The target is the conjugal transfer protein TraA from Alphaproteobacteria, possibly just one domain of it. The site is a mostly helical, arginine-rich surface with an adjoining loop, and the binder is a 123-residue nanobody.

Target sequence: MPEGRHIDPDVRDQRAARALALEEETRSDRALRADRFVEDWTRHARRAAAFDRNGERWRGDEVREAMTGMAKSLERDPQLESLLRNRVKELGIRSSGGASLSHDLQNWLGLSRGRGLGR

Starting nanobody: QVQLVESGGGLAKPGGSLRLSCVATGTIVSENLVGWYRQAPGKDRELVAEITIFGSPDYADSVKGRFTISRDDAKNAVYLQMSDLKSEDTAVYYCNIFVINTEAPNFGFIEYWGQGTRVTVSS

The predicted pose of the binder on its target:
Amino acid sequence: MPEGRHIDPDVRDQRAARALALEEETRSDRALRADRFVEDWTRHARRAAAFDRNGERWRGDEVREAMTGMAKSLERDPQLESLLRNRVKELGIRSSGGASLSHDLQNWLGLSRGRGLGR
Amino acid sequence: QVQLVESGGGLAKPGGSLRLSCVATGTIVSENLVGWYRQAPGKDRELVAEITIFGSPDYADSVKGRFTISRDDAKNAVYLQMSDLKSEDTAVYYCNIFVINTEAPNFGFIEYWGQGTRVTVSS
Repeated sequence: MPEGRHIDPDVRDQRAARALALEEETRSDRALRADRFVEDWTRHARRAAAFDRNGERWRGDEVREAMTGMAKSLERDPQLESLLRNRVKELGIRSSGGASLSHDLQNWLGLSRGRGLGR
Repeated sequence: QVQLVESGGGLAKPGGSLRLSCVATGTIVSENLVGWYRQAPGKDRELVAEITIFGSPDYADSVKGRFTISRDDAKNAVYLQMSDLKSEDTAVYYCNIFVINTEAPNFGFIEYWGQGTRVTVSS
């Protein structure tokens, strides 16, 4: 016999309130993750520029490799990627309009390395 | 068009304090990554402290616990409170802002620097 057919109204109200609180925490968490992605991206971009300015291009390239990993991680996180597509300017890029955000970020990183390795 | 004006440098004794200020025009401090660099004679500029658009500060290991970066969005300014000063802190301090370069085809970032303010710590 299913015992759950009659639920105390107070228990049902508490469950509804808990579900709303969890949903709100989930939305807030995604917003914080998007903010942290922008924060980390811009800090890494400045750090790479600083290494290049000091003549340490190879250290700048290490930072850009870490940024490549960040960009690729969006391929596995469509909710975060969706939030960031409305914020591409904060990431210092112009959207290509037809490519994924991961692609646009990686393309920008390739340009920031200058001539490229395939010469 | 972007200008950064530093002030507050000067002479201090070991253990003393100074407060550096940087006021920006032509850009908005709270919308960009801003910070303080320093350059001692014969050395490269080094990051001292930075603060993100979200207010998250970060510091060089050599100044952690002694220096505090902050900003005043109403005054469009960034500050560096320096305490427990040491002779190793002697340098020209530069305000820096890392701004989106909307003039470039793929955007990217451009840095702006202030003129520098000299800090001398000597007994």

Numbering runs sequentially along each chain, not by an antibody scheme. Every structure and outcome here is a computed prediction, with no experiment behind it.

At the start, the nanobody's CDR2 faces target D35, V38, E39 and R43. CDR3 stretches from target R46 and R53 to the loop at G92, I93 and R94. Each design alters the current lead, initially the starting nanobody, and is compared with it.

## Tryptophans at 50 and 107

Q: Binder E50 forms salt bridges with target R43 and R46, while F107 rests against target I93 and R94. What does E50W/F107W do?

A: The calculation strongly disfavors it and finds no reliable binding arrangement. Losing the acid beside the arginines is a plausible cause, but the added bulk at either position could also be responsible.

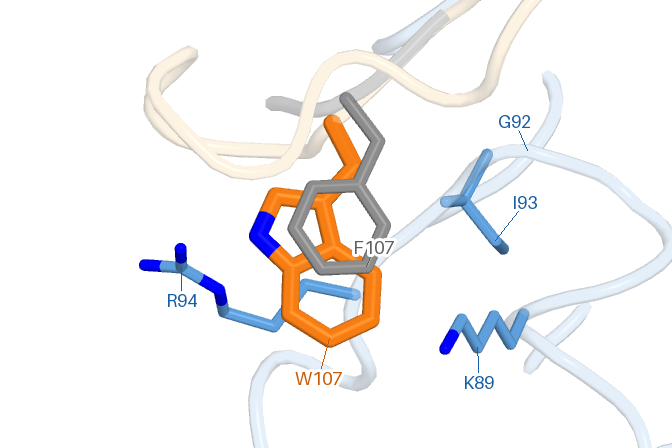
F107W near target K89, G92, I93 and R94, with the old side chain gray, the new one orange and target residues blue. Only one of the repeated predictions is pictured each time, with dashes for its possible hydrogen bonds; the description keeps to bonds found in a majority of the models.

## Threonine at 56

Q: Binder S56 hydrogen-bonds to target E39 and, through backbone, to R43. How does S56T compare?

A: It ranks about the same, so S56 stays. Threonine keeps both bonds and adds packing against E39. Its hydroxyl seems to do the same job, with the extra methyl offering little.

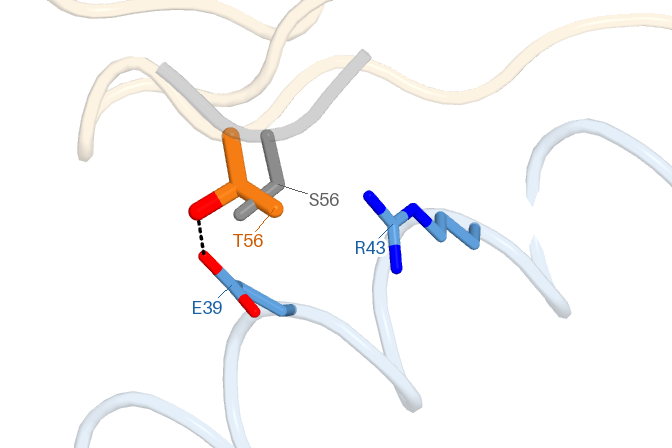
S56T beside target E39 and R43.

## Proline at 100

Q: Binder I100, in CDR3, lies against target K89, E90 and G92. What happens with I100P?

A: It ranks better and becomes the current lead. Proline touches only K89, so added contact cannot explain the gain. Its ring restricts the backbone and may help hold CDR3 in a suitable shape.

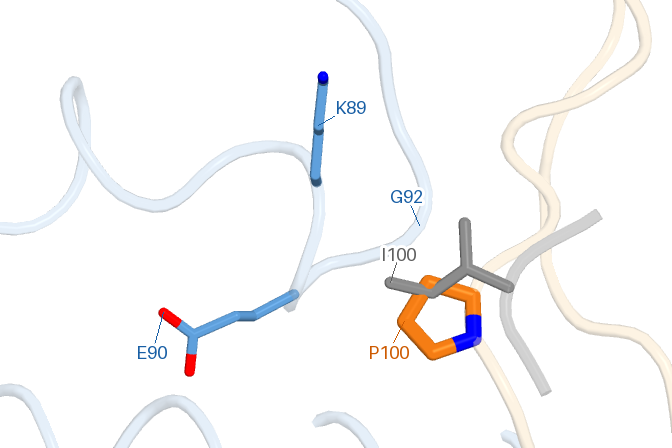
I100P with target K89, E90 and G92.

## Glycine at 98, glutamine at 106

Q: Binder F98 covers target A45 and R46, and N106 now just grazes target W108. How does F98G/N106Q fare?

A: It ranks far worse, and the nanobody cannot be placed with confidence. Glycine removes an aromatic surface and loosens the backbone, which looks the more disruptive change, although the pairing leaves that unproven.

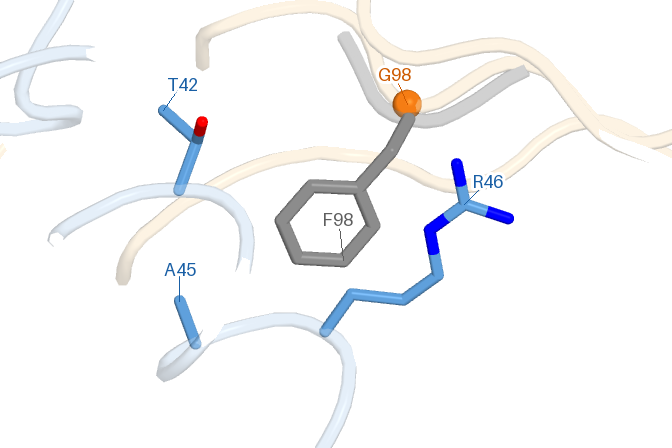
F98G overlaid on the earlier pose, near target T42, A45 and R46.

## Arginine at 106

Q: Given binder N106's faint contact with target W108, what does N106R do?

A: The ranking is essentially unchanged, and the lead keeps N106. The arginine finds no lasting partner, while binder V34 gains a backbone hydrogen bond to target R46. The side chain at 106 appears to contribute little.

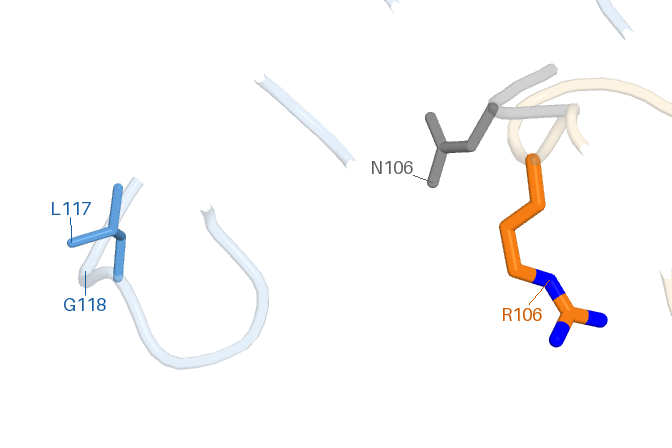
N106R with target L117 and G118.

## Leucine at 109, valine at 111

Q: Binder F109 nestles among target T42, A45, L91, G92 and W108, and E111 forms a salt bridge with target R53. What comes of F109L/E111V?

A: The pair is heavily disfavored, with no dependable model of the complex. It removes both a ring and a charge pair, and this design alone cannot separate their effects.

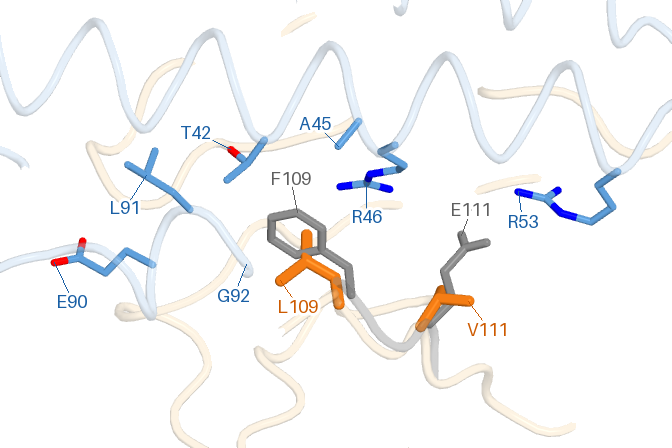
F109L/E111V overlaid on the earlier pose, with target T42, A45, R46, R53, E90, L91 and G92.

## Leucine at 109 alone

Q: What if F109L replaces the binder ring between target T42, A45, L91, G92 and W108, while E111 stays?

A: This also ranks far worse and yields no trustworthy placement. F109L is therefore damaging by itself, leaving the cost of E111V unknown. Leucine is hydrophobic too, but probably lacks the size and flat shape to fill this pocket.

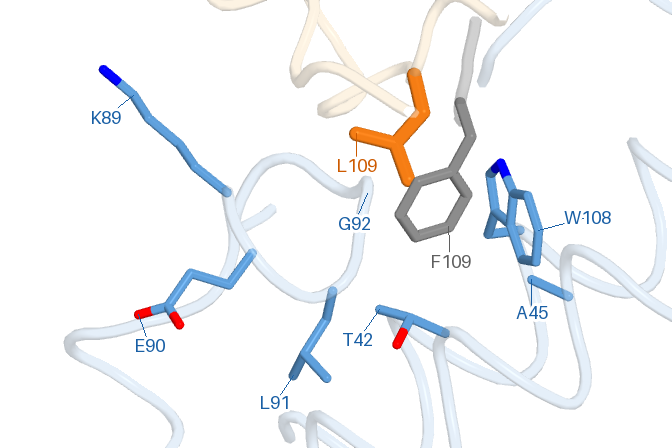
F109L overlaid on the earlier pose, among target T42, A45, K89, E90, L91, G92 and W108.

## Aspartate at 35

Q: Binder G35, in CDR1, makes only slight contact with target R46. How does G35D rank?

A: It ranks worse. The aspartate forms a salt bridge with R46, and binder F98 reaches target T42, but the framework contacts of D44 with target N54 and W113 with target R53 disappear. Making room for a side chain may shift the nanobody enough to outweigh the new charge pair.

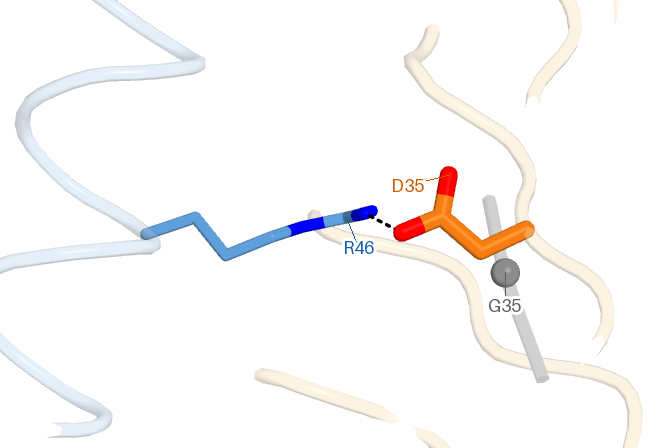
G35D next to target R46.

## Glutamate at 100, lysine at 107

Q: Binder P100 touches target K89, and F107 leans on target I93 and R94. What is the effect of P100E/F107K?

A: It comes out about level, and the lead stands. The nanobody adopts a different pose, in which E100 forms a salt bridge with target R46 and K107 has no steady partner. That shift makes it a poor guide to what either position needs in the lead's pose.

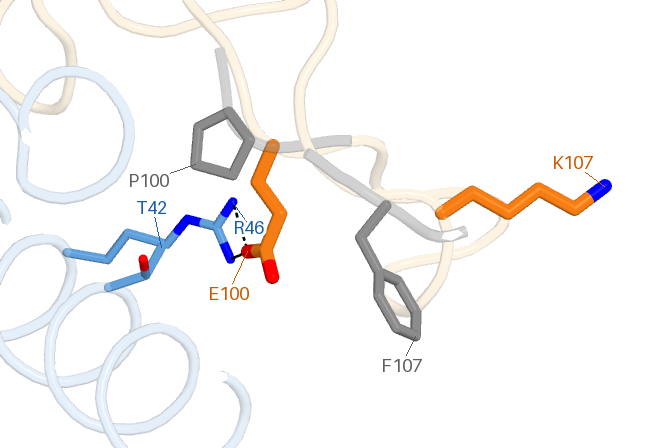
P100E/F107K near target T42 and R46, with the old binder overlaid on the new pose.

## Glycine at 104

Q: Binder A104, in CDR3, has no consistent contact with the target. Does A104G matter?

A: It is favored by the calculation and becomes the current lead. G104 makes a backbone hydrogen bond to target R94. Binder T102 now meets target G92 and I93 and F98 meets T42, though W113 loses target R53. Glycine allows backbone angles that alanine resists, which may let CDR3 settle against the target loop.

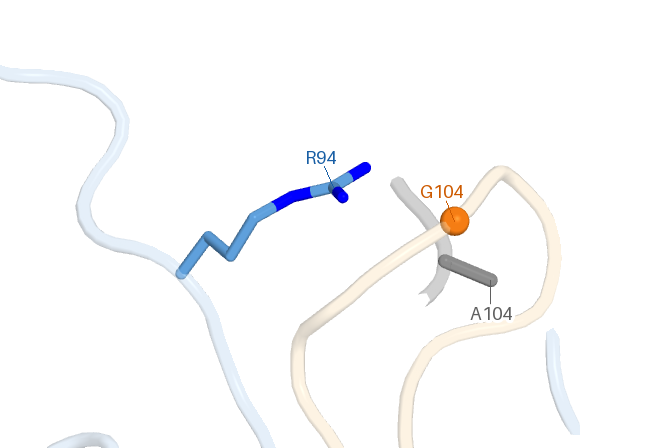
A104G beside target R94.

## Arginine at 54, histidine at 109

Q: Binder F54 lies across target D35 and E39, and F109's pocket now includes target W41. How does F54R/F109H fare?

A: It ranks far worse. R54 forms a salt bridge with D35 and still touches E39, but H109 only brushes the pocket and loses W41 and W108. Elsewhere, binder D58 pairs with target R47, while Y37 loses a hydrogen bond to target R46. As with leucine, a smaller side chain at 109 may fill the pocket poorly, though R54 could share the blame.

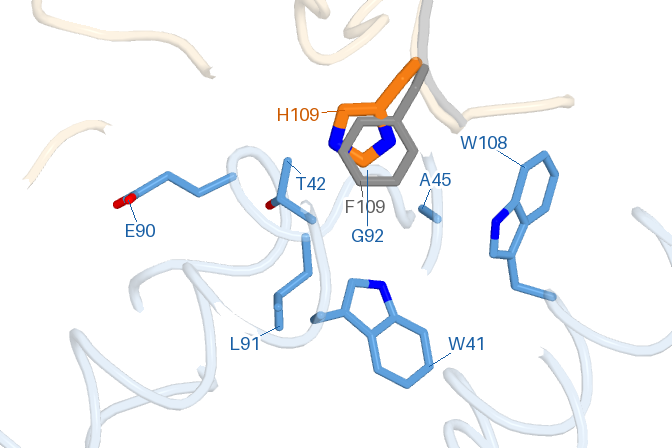
F109H among target W41, T42, A45, E90, L91, G92 and W108.

## Arginine at 96, isoleucine at 107

Q: Binder N96 hydrogen-bonds to target R46. F107 now contacts target I93, R94, W108 and L111, with backbone hydrogen bonds to W108 and R115. What does N96R/F107I do?

A: It is strongly disfavored, and no convincing arrangement emerges. A long, positive side chain beside R46 could cause crowding and repulsion, but the isoleucine's role is unresolved.

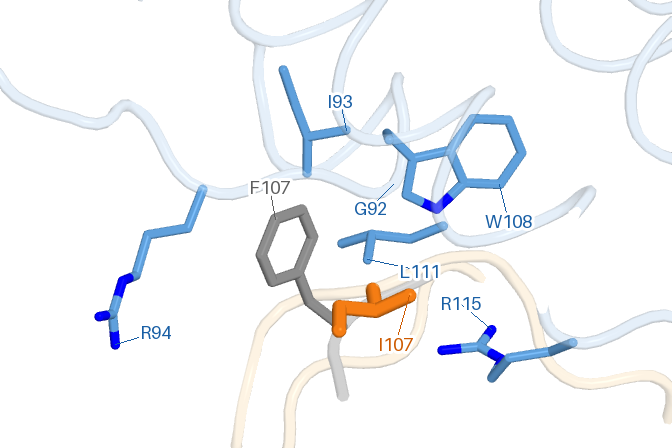
F107I with target G92, I93, R94, W108, L111 and R115.

## Aspartate at 56, leucine at 100

Q: In the current lead, binder S56 skims target R43 and P100 sits against target E90. What follows from S56D/P100L?

A: The design ranks far worse, with its placement uncertain. Aspartate may repel nearby target E39, and leucine gives up proline's backbone restraint. Either or both could be responsible.

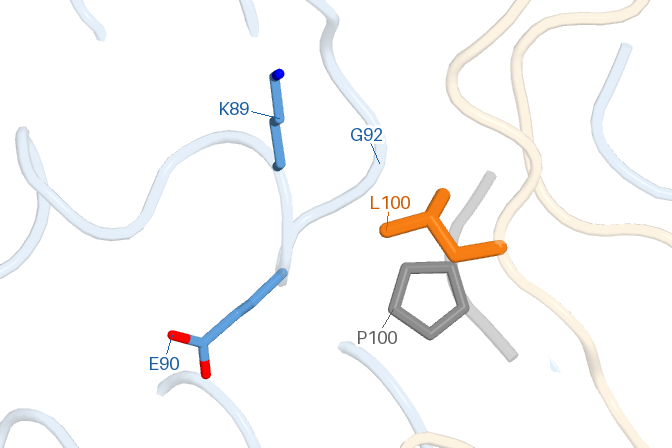
P100L near target K89, E90 and G92.

## Methionine at 102

Q: Binder T102 fits against target K89, G92, I93 and R94, with a backbone hydrogen bond to R94. How does T102M compare?

A: The calculation disfavors it by a wide margin. Methionine retains only K89. Binder G104 also loses its bond to target R94, Y37 its bond to R46, and F107 its packing against W108. Compact threonine probably permits a close approach between the loops that a longer side chain disrupts.

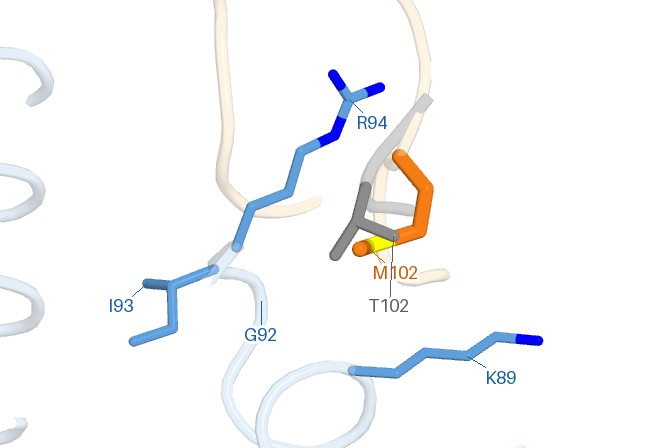
T102M with target K89, G92, I93 and R94.

## Arginine at 35

Q: Binder G35 sits just within reach of target R46. What happens with G35R?

A: It ranks far worse, with no well-defined binding position. Since aspartate also ranks worse here, limited space is the likely shared problem, and arginine may add repulsion from R46.

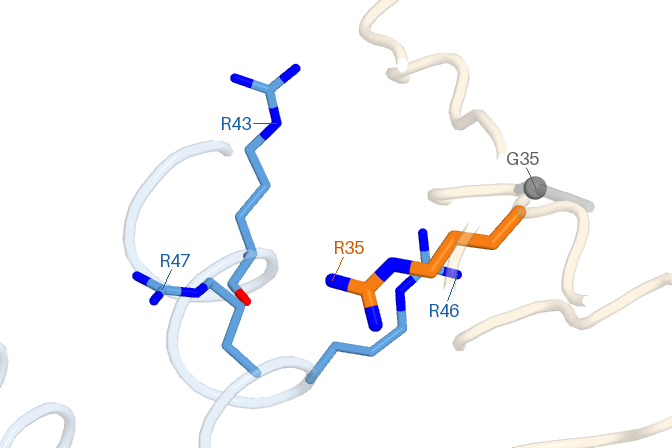
G35R overlaid on the earlier pose, near target R43, R46 and R47.

## Methionine at 53, threonine at 107

Q: Binder I53, in CDR2, has no regular target contact. F107 touches target I93, R94, W108 and L111 and has backbone bonds to W108 and R115. How does I53M/F107T rank?

A: It ranks better and becomes the current lead. M53 reaches target T42, while T107 hydrogen-bonds to the backbone of target G92 and keeps the R94 contact and both backbone bonds. Binder F54 and S56 regain target V38 and E39, respectively, though T102 loses packing against R94. Methionine's reach and threonine's hydroxyl may both help, but neither is tested alone.

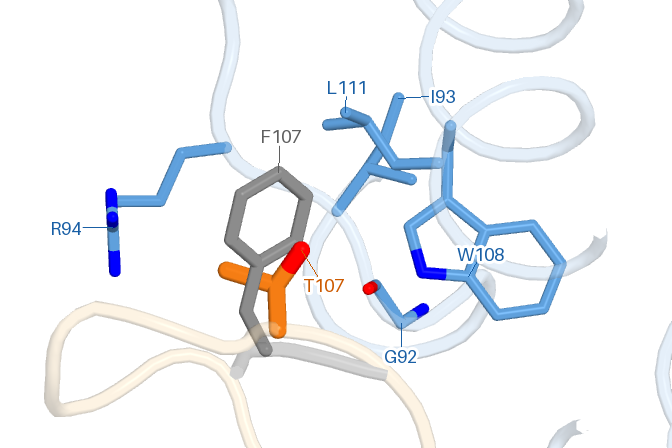
F107T with target G92, I93, R94, W108 and L111.

## Isoleucine at 100, phenylalanine at 107

Q: Binder P100 touches target E90, while T107 contacts target R94 and hydrogen-bonds with G92, W108 and R115. What does P100I/T107F, restoring both starting residues, do?

A: It is strongly disfavored. I100 still touches E90 and F107 spreads over target K89, G92, I93 and R94, but the hydrogen bonds at 107 vanish. Binder T102 loses G92, I93 and its bond to R94, and binder D44 comes close to the like-charged target E56. Proline and threonine seem to support CDR3's fit, although their shares cannot be separated.

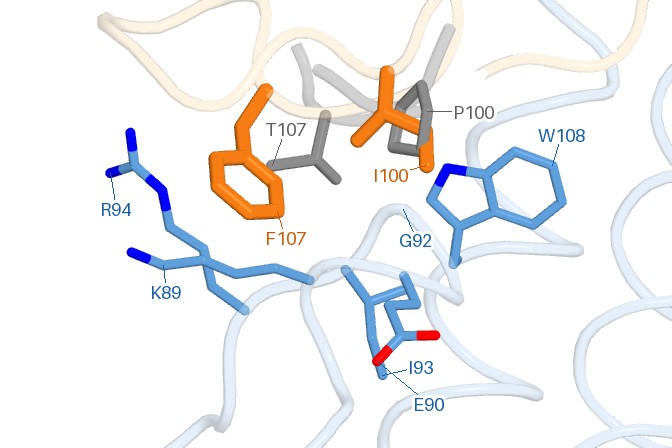
P100I/T107F with target K89, E90, G92, I93, R94 and W108.

## What the target wants

The best design carries I53M/I100P/A104G/F107T. It ranks far better than the start, and its interface is predicted with confidence.

Final nanobody: QVQLVESGGGLAKPGGSLRLSCVATGTIVSENLVGWYRQAPGKDRELVAEITMFGSPDYADSVKGRFTISRDDAKNAVYLQMSDLKSEDTAVYYCNIFVPNTEGPNTGFIEYWGQGTRVTVSS

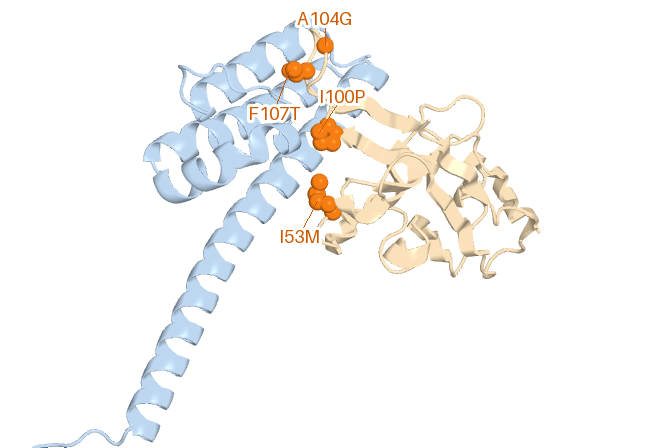
The final complex, with the target pale blue, the binder pale orange and side chains that differ from the start as orange spheres.

The predictions favor phenylalanine at binder 109, filling the pocket of target W41, T42, A45, L91, G92 and W108. They also favor a CDR3 that lies close along target G92 to R94, with proline at 100, compact threonine at 102 and glycine at 104. Threonine at 107 and methionine at 53 are favored as a pair.

The modelled interface also keeps binder acids E50 against target R43 and R46 and E111 against R53, with N96 hydrogen-bonding to R46. Binder L33, F54 and F98 cover the helical surface, and the hydroxyls of T52 and S56 suit target E39. None of these is shown to be essential on its own. Position 56 also accepts threonine, and 106 accepts arginine.

The calculations argue against shrinking the side chain at 109, lengthening the one at 102, or putting a charged side chain in place of glycine at 35. On this charged surface, a new salt bridge does not guarantee a better ranking, and preserving the close fit appears to matter more.